The target is the Fe2+ transport system protein FeoA from Gammaproteobacteria.

Target sequence: MTQTASLWNVTKGGKATVQSFVGISAIYLQRMREIGIDVGAEIICVNRPPFSAPRQFQICDGVFSLDKSIASSIQVSYA

Starting nanobody, numbered sequentially along the chain: QVQLQESGGGLVQAGDSLRLSCAASGRDIDYYTVGWFRQAPGKEREFVAASGFSTYYADSVKGRFTISRNNAKNTVYLQMNSLKPEDTAVYYCVAVDIFSASNYGSEDDYEYWGQGTQVTVSS

Co-folded model of the target and the binder:
Amino acid sequence: MTQTASLWNVTKGGKATVQSFVGISAIYLQRMREIGIDVGAEIICVNRPPFSAPRQFQICDGVFSLDKSIASSIQVSYA
Amino acid sequence: QVQLQESGGGLVQAGDSLRLSCAASGRDIDYYTVGWFRQAPGKEREFVAASGFSTYYADSVKGRFTISRNNAKNTVYLQMNSLKPEDTAVYYCVAVDIFSASNYGSEDDYEYWGQGTQVTVSS
């Protein structure tokens, strides 16, 4: 069993794999899937600005900003 | 690639309500963080509200203004209640890719701008 956590809490430089989604609207789930965020996707946290500003994550060859609410809806596991 | 058209501005009295609309064309608004900035005469543009994955409000409008979306009409609304003379300004609808916004309060984050609609609150 790997430990699961919220994507919001992944540290800078951390790699995590998407396990599930909790409490996300169907519209935003579709938008995330279009950029490659789905179960099994590997995500790297690349920047964590202070004061809970949106954090930046690398997915495939793109970097995307996710705010606390959406990143908290994504459950991940560490390798 | 998105074009924004504001409407609903006008002259009202203090304490009145007014609803601004921002009709989007070219692409669906669910790809964007869509928001509002305003500029009073002789002042800098200031952030009012934004709707992306979450909603955000400037402190000066919290509890009085509500931002909302109607995806079927591809339109974002700003409901402005308990209006004050200090709310007098040109209101601009703004948009940026929903995955690109890093500071909702910074005008430099927003790529697309409407032409603005005048709101005047008298007395």

All structures and binding changes described here are computational predictions, not measurements.

## Candidate 1: F53Y

With F53Y installed, the nanobody is predicted to be a far inferior binder. In the starting design, our first reference, CDR2 residue Phe53 rests against target Tyr28, Asp67 and Ile70. Tyrosine adds only a hydroxyl, yet the variant has no reliable predicted placement on the target. The site may lack room for that hydroxyl, or a partner to repay it for leaving water. Phe53 stays.

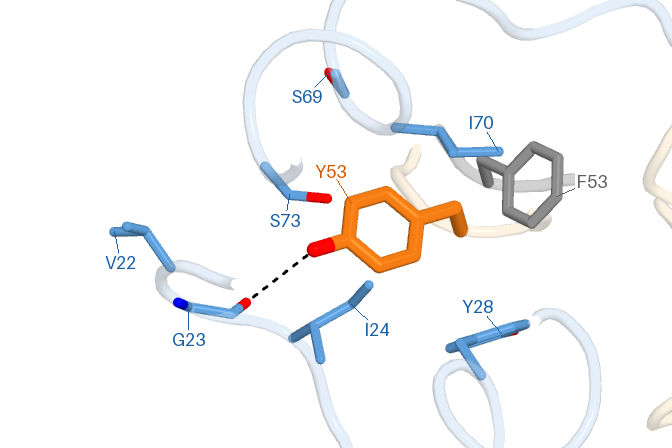
Close-up of F53Y near target Tyr28, Ser69 and Ile70, with the old side chain in gray, the new one in orange and target residues in blue. Here and below, any dashes link polar atoms that lie close in one sampled model; the text follows the consensus of the predictions, so the two can differ.

## Candidate 2: S102T

The short version for S102T: better binding is expected. Ser102, in CDR3, only grazes target Ala53, Pro54 and Ser65. Threonine keeps those light contacts and also reaches target Gln56. It retains the hydroxyl while adding a methyl group, which may fill a little space at the edge of the interface. This candidate becomes the reference.

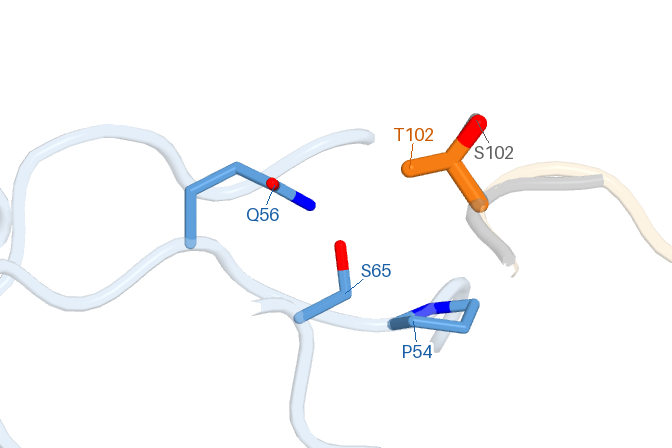
S102T beside target Pro54, Gln56 and Ser65.

## Candidate 3: A101V

Benchmarked against the reference, the A101V variant ranks higher for predicted binding. Alanine and valine at this CDR3 position both brush target Pro54 and Ser65, so the contacts do not explain the gain. Valine branches close to the backbone and might steady the loop by limiting its motion. The edit is carried forward.

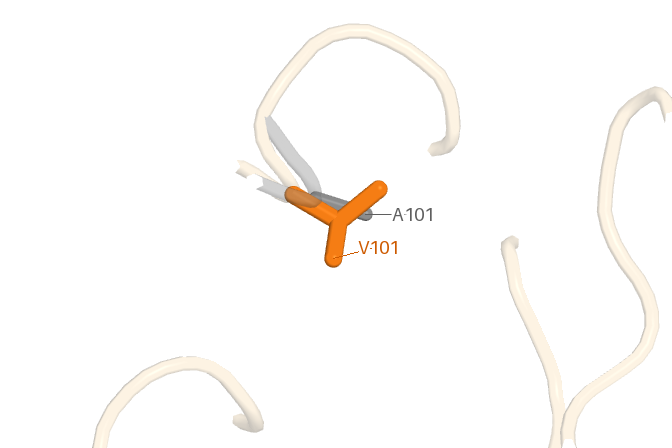
A101V, with no target residue close enough to be drawn.

## Candidate 4: F53I and F99R

F53I with F99R — predicted call: far worse. Binder Phe53 loses the ring that meets target Tyr28, Asp67 and Ile70. In CDR3, Phe99 had been lying against target Arg31, Met32, Ile35, Phe64 and Leu66, with a backbone-to-backbone hydrogen bond to Ser65. No dependable complex emerges for the variant. Arginine looks ill-suited to a mostly greasy patch that already has a positive charge beside it, but a paired change cannot apportion blame. Neither edit is kept.

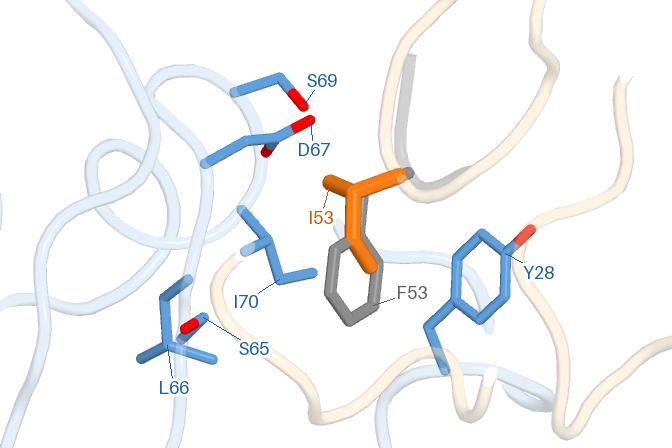
F53I laid onto the earlier design's pose, near target Tyr28, Asp67 and Ile70.

## Candidate 5: Y31I

With Y31I installed, the binder is expected to be much weaker. In the current reference, CDR1 residue Tyr31 leans on target Arg31 and hydrogen-bonds to both Arg31 and Glu34. Isoleucine leaves the binding arrangement uncertain. It has neither a flat ring nor a hydroxyl, so it is probably a poor match for this charged stretch of helix. Tyr31 stays.

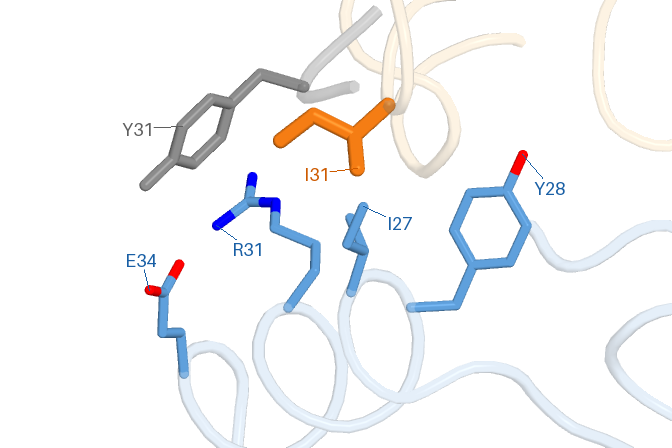
Y31I near target Ile27, Tyr28, Arg31 and Glu34.

## Candidate 6: V34M and Y56H

The short version for V34M plus Y56H: the prediction is better binding. Position 34, in CDR1, has no consistent target contact as either residue. In CDR2, Tyr56 hydrogen-bonds to target Asp67, whereas histidine only skims it. Binder Ser54 also loses a backbone hydrogen bond to Asp67, while binder Phe53 gains contact with target Leu66.

A slight resettling of CDR2 could be responsible, though neither edit can be credited alone. The Tyr56 hydrogen bond appears dispensable in this setting. Both edits enter the reference.

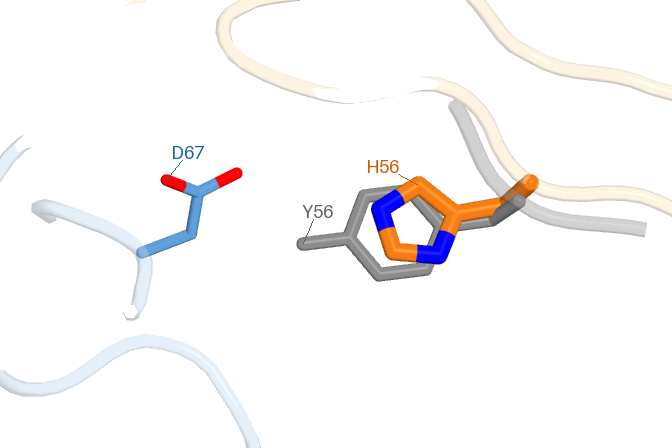
Y56H beside target Asp67.

## Candidate 7: I98R

Benchmarked against the reference, the I98R variant ranks far lower for predicted binding. Ile98, in CDR3, presses against the ring of target Tyr28. With arginine there, the nanobody finds no convincing position on the target. The edit replaces a compact nonpolar group with a long charged one, which is probably costly to bury and may be repelled by target Arg31 on the same helix. Ile98 is retained.

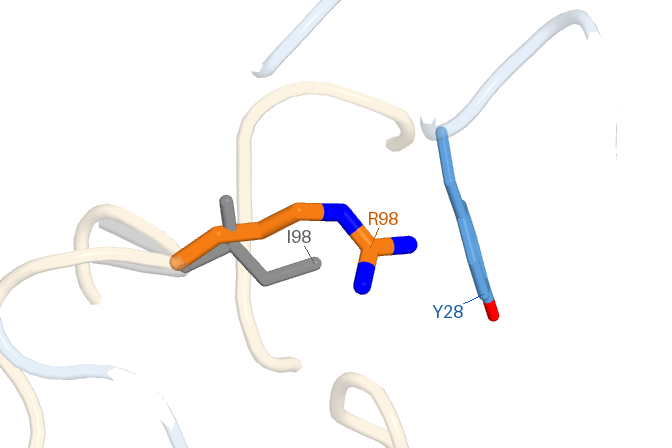
I98R beside target Tyr28.

## Candidate 8: I98L, T102Y and D108S

I98L, T102Y and D108S together — predicted call: better. All three lie in CDR3. Leu98 keeps the contact with target Tyr28 and extends to Arg31. Tyr102 settles against target Gln56 and Ser65, which threonine only grazed, and gives up the faint contacts with Ala53 and Pro54. Position 108 makes no lasting target contact before or after. Elsewhere, binder Tyr31 loses its hydrogen bond to target Glu34, and binder Phe53 its contact with target Leu66.

Fuller packing at positions 98 and 102 plausibly outweighs these losses, but the individual contributions are unresolved. All three edits are carried forward.

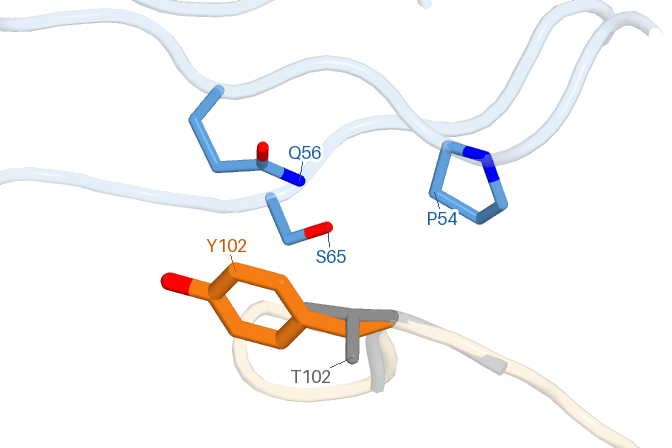
T102Y near target Pro54, Gln56 and Ser65.

## Candidate 9: G52V

With G52V installed, the nanobody is predicted to bind far less well. Gly52, in CDR2, makes a backbone hydrogen bond to target Tyr28. Valine loses it and only brushes Tyr28, Asp67 and Ile70. Neighboring Phe53 gives up its contact with target Asp67 and its backbone hydrogen bond to Ser69, and now leans on Ile24 and Ser69. Binder Ser54 gains a hydrogen bond to Ser69.

This reshuffling suggests that the added side chain displaces a loop that glycine allows to sit close. Gly52 stays.

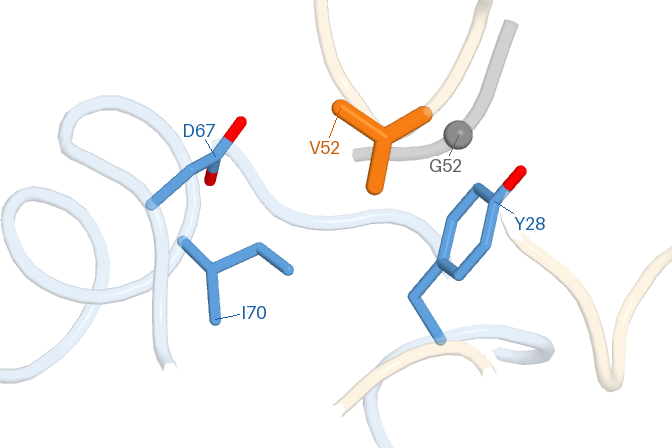
G52V near target Tyr28, Asp67 and Ile70.

## Candidate 10: D30W

The short version for D30W: expect much worse binding. Asp30, in CDR1, touches target Ile27 and forms a salt bridge with Arg31. Tryptophan keeps the Ile27 contact but has no charge to offer. Target Arg31 pairs with binder Asp97 instead and loses contact with binder Leu98. The replacement salt bridge apparently does not compensate, perhaps because it comes at the expense of that packing. Asp30 is retained.

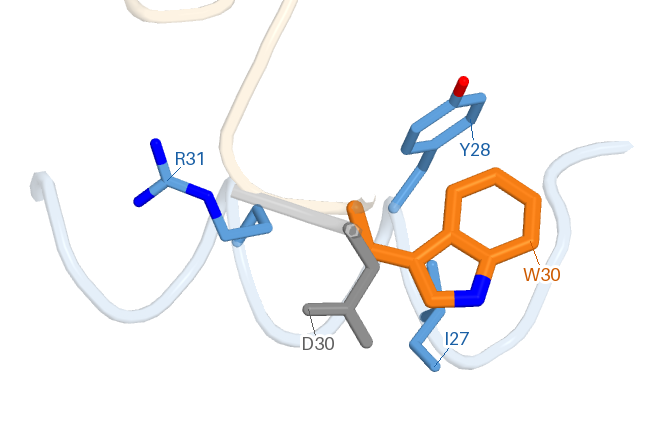
D30W near target Ile27, Tyr28 and Arg31.

## Candidate 11: V101I

Benchmarked against the reference, the V101I variant ranks about equally for predicted binding. By now, binder Val101 makes a backbone hydrogen bond to target Ser65, and isoleucine preserves it. Both residues branch near the backbone, so they may support the loop similarly, while the extra carbon finds no new partner. The reference keeps valine.

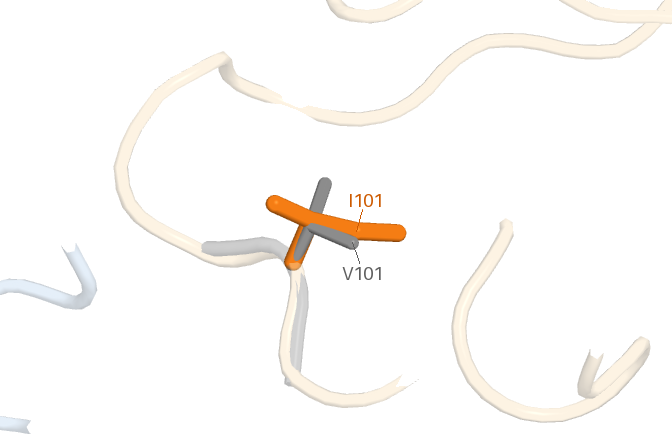
V101I, with no target residue near enough to be shown.

## Candidate 12: S100T

S100T — predicted call: worse. Serine and threonine at this CDR3 position both make only glancing contact with target Ser65. The visible change is two residues along, where binder Tyr102 no longer rests on Ser65. The added methyl may nudge the loop out of its preferred shape. The same swap was favorable at position 102, so even a conservative edit depends on its surroundings. Ser100 stays.

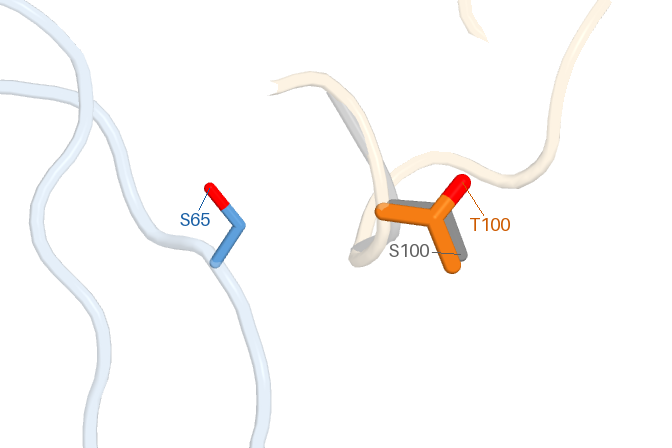
S100T beside target Ser65.

## Candidate 13: F53I, S54T and Y102G

With F53I, S54T and Y102G installed, the binder is predicted to be far inferior. In the reference, Phe53 contacts target Tyr28, Asp67 and Ile70, and its backbone hydrogen-bonds to Ser69. Ser54 hydrogen-bonds to target Asp67, and Tyr102 lies against Gln56 and Ser65. The variant cannot be placed with confidence. Removing aromatic rings from two loops is a plausible cause, but the effect of each edit, including the milder S54T, is unknown. None is kept.

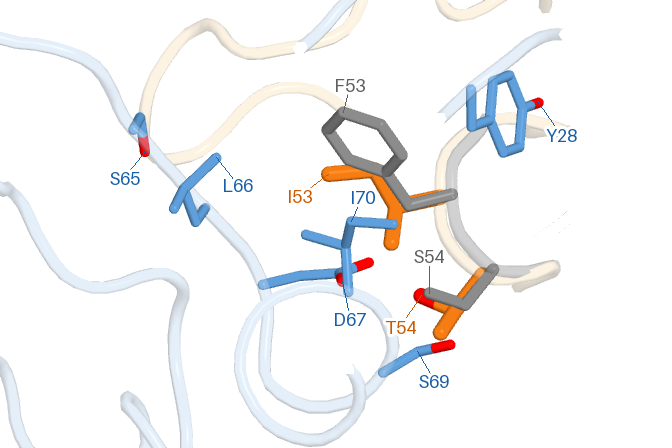
F53I and S54T laid onto the earlier design's pose, near target Tyr28, Asp67, Ser69 and Ile70.

## Candidate 14: L98Q

The short version for L98Q: much worse binding is predicted. Binder Leu98 contacts target Tyr28 and Arg31, while glutamine keeps only Arg31. Glutamine is similar in size but ends in a polar amide. Taken with I98R, this suggests that the position needs a nonpolar group against Tyr28, which both isoleucine and leucine supply. Leu98 stays.

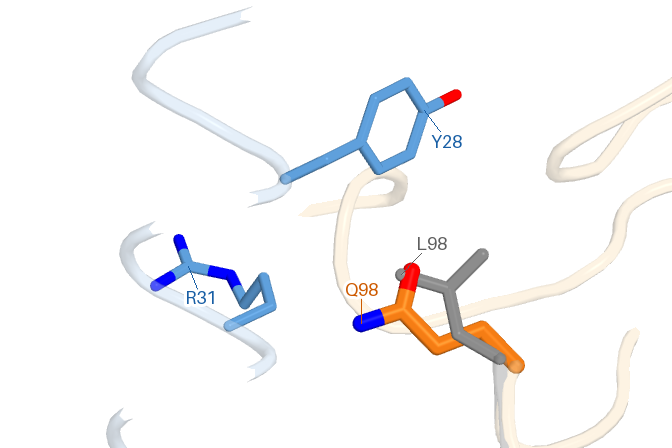
L98Q near target Tyr28 and Arg31.

## Candidate 15: F99S

Benchmarked against the reference, the F99S variant ranks far lower for predicted binding. Serine is too small and polar to cover the patch that binder Phe99 occupies among target Arg31, Met32, Ile35, Phe64 and Leu66. No trustworthy complex results. Serine could in principle keep the backbone hydrogen bond to target Ser65, so the missing ring is the likely cause. Phe99 is retained.

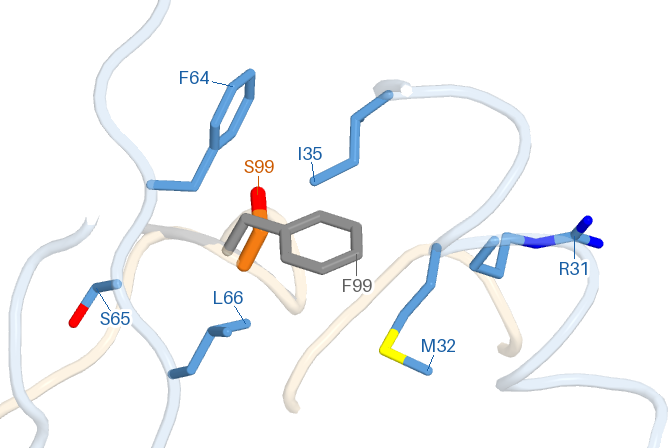
F99S laid onto the earlier design's pose, near target Met32, Ile35, Phe64 and Leu66.

## Candidate 16: F53I

F53I on its own — predicted call: far worse. Isoleucine still meets target Tyr28 and Ile70, but loses the Asp67 contact and the backbone hydrogen bond to Ser69. Binder Phe99 picks up a contact with Ile70. This isolates an edit from candidates 4 and 13 and shows that it is damaging by itself. Since tyrosine also fares badly, the site seems to want a flat ring without a polar tip. Phe53 stays.

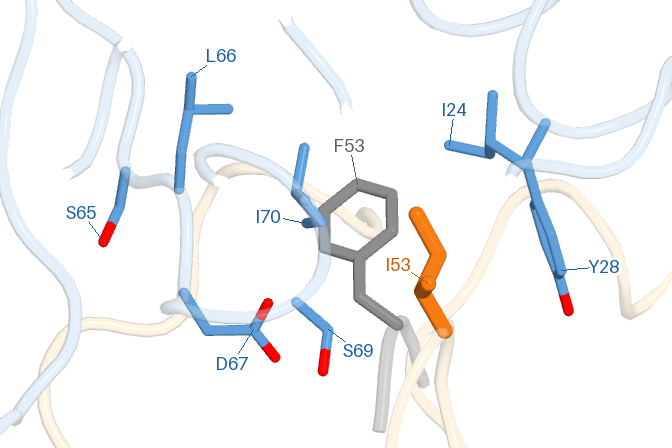
F53I near target Tyr28, Asp67, Ser69 and Ile70.

## Candidate 17: F99L

With F99L installed, the binder is expected to be far weaker. Leucine retains target Ile35, Phe64 and the backbone hydrogen bond to Ser65, but no longer reaches Arg31, Met32 or Leu66. Binder Phe53 gains contact with Met32, while target Arg31 loses both its salt bridge to binder Asp30 and its contact with binder Leu98.

Being nonpolar is apparently not enough. The broad ring of Phe99 may both fill the patch and hold Arg31 in place for its other partners. The edit is not kept.

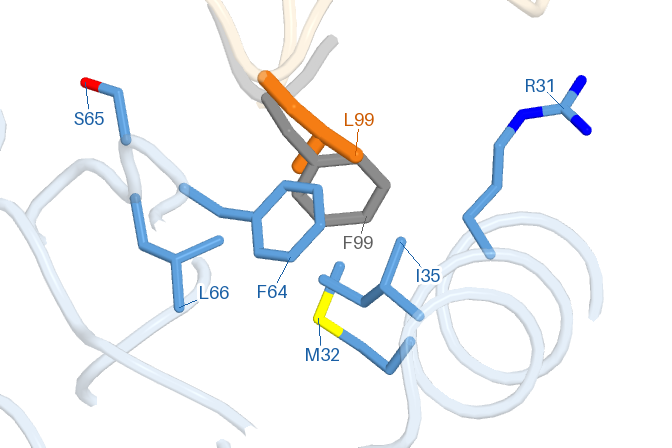
F99L near target Arg31, Met32, Ile35, Phe64 and Leu66.

## The resulting design

Candidate 8 is the best overall, with a confidently modelled interface and far better predicted binding than the start. It carries V34M, Y56H, I98L, A101V, S102Y (by way of threonine) and D108S.

Final sequence: QVQLQESGGGLVQAGDSLRLSCAASGRDIDYYTMGWFRQAPGKEREFVAASGFSTHYADSVKGRFTISRNNAKNTVYLQMNSLKPEDTAVYYCVAVDLFSVYNYGSESDYEYWGQGTQVTVSS

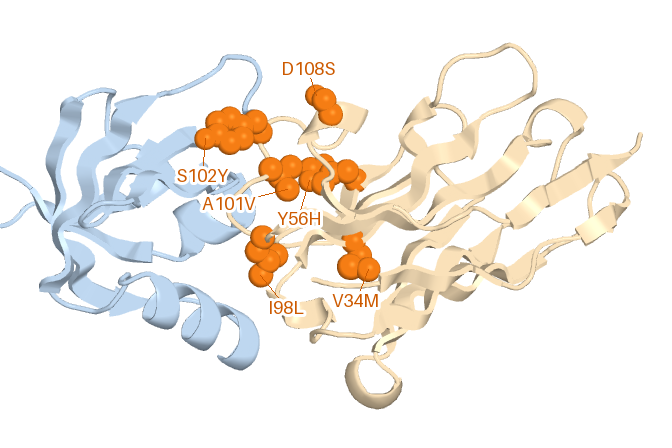
The whole final complex, with the target in pale blue, the binder in pale orange and the side chains that differ from the start as orange spheres.

## What this target wants

The predictions favor phenylalanine at two binder positions: Phe99 in the largely hydrophobic patch around target Met32, Ile35, Phe64 and Leu66, and Phe53 against target Tyr28, Asp67 and Ile70. Target Tyr28 also favors a nonpolar leucine or isoleucine at binder position 98, and glycine at 52, whose backbone bonds to it. Target Arg31 is best served by the negative charge of binder Asp30 and the ring of binder Tyr31.

Around this core, the backbones of binder Phe99 and Val101 bond to target Ser65, while binder Ser54 and Tyr104 bond to target Asp67. The edge offers more freedom: valine or isoleucine suits binder position 101, and Tyr102 and His56 belong to favorable combinations, though neither is tested alone.

The predictions argue against shrinking either phenylalanine, adding a hydroxyl at 53, placing polar or charged groups at 98 or 99, adding bulk at 52 or 100, and trading Asp30 or Tyr31 for a hydrophobic residue.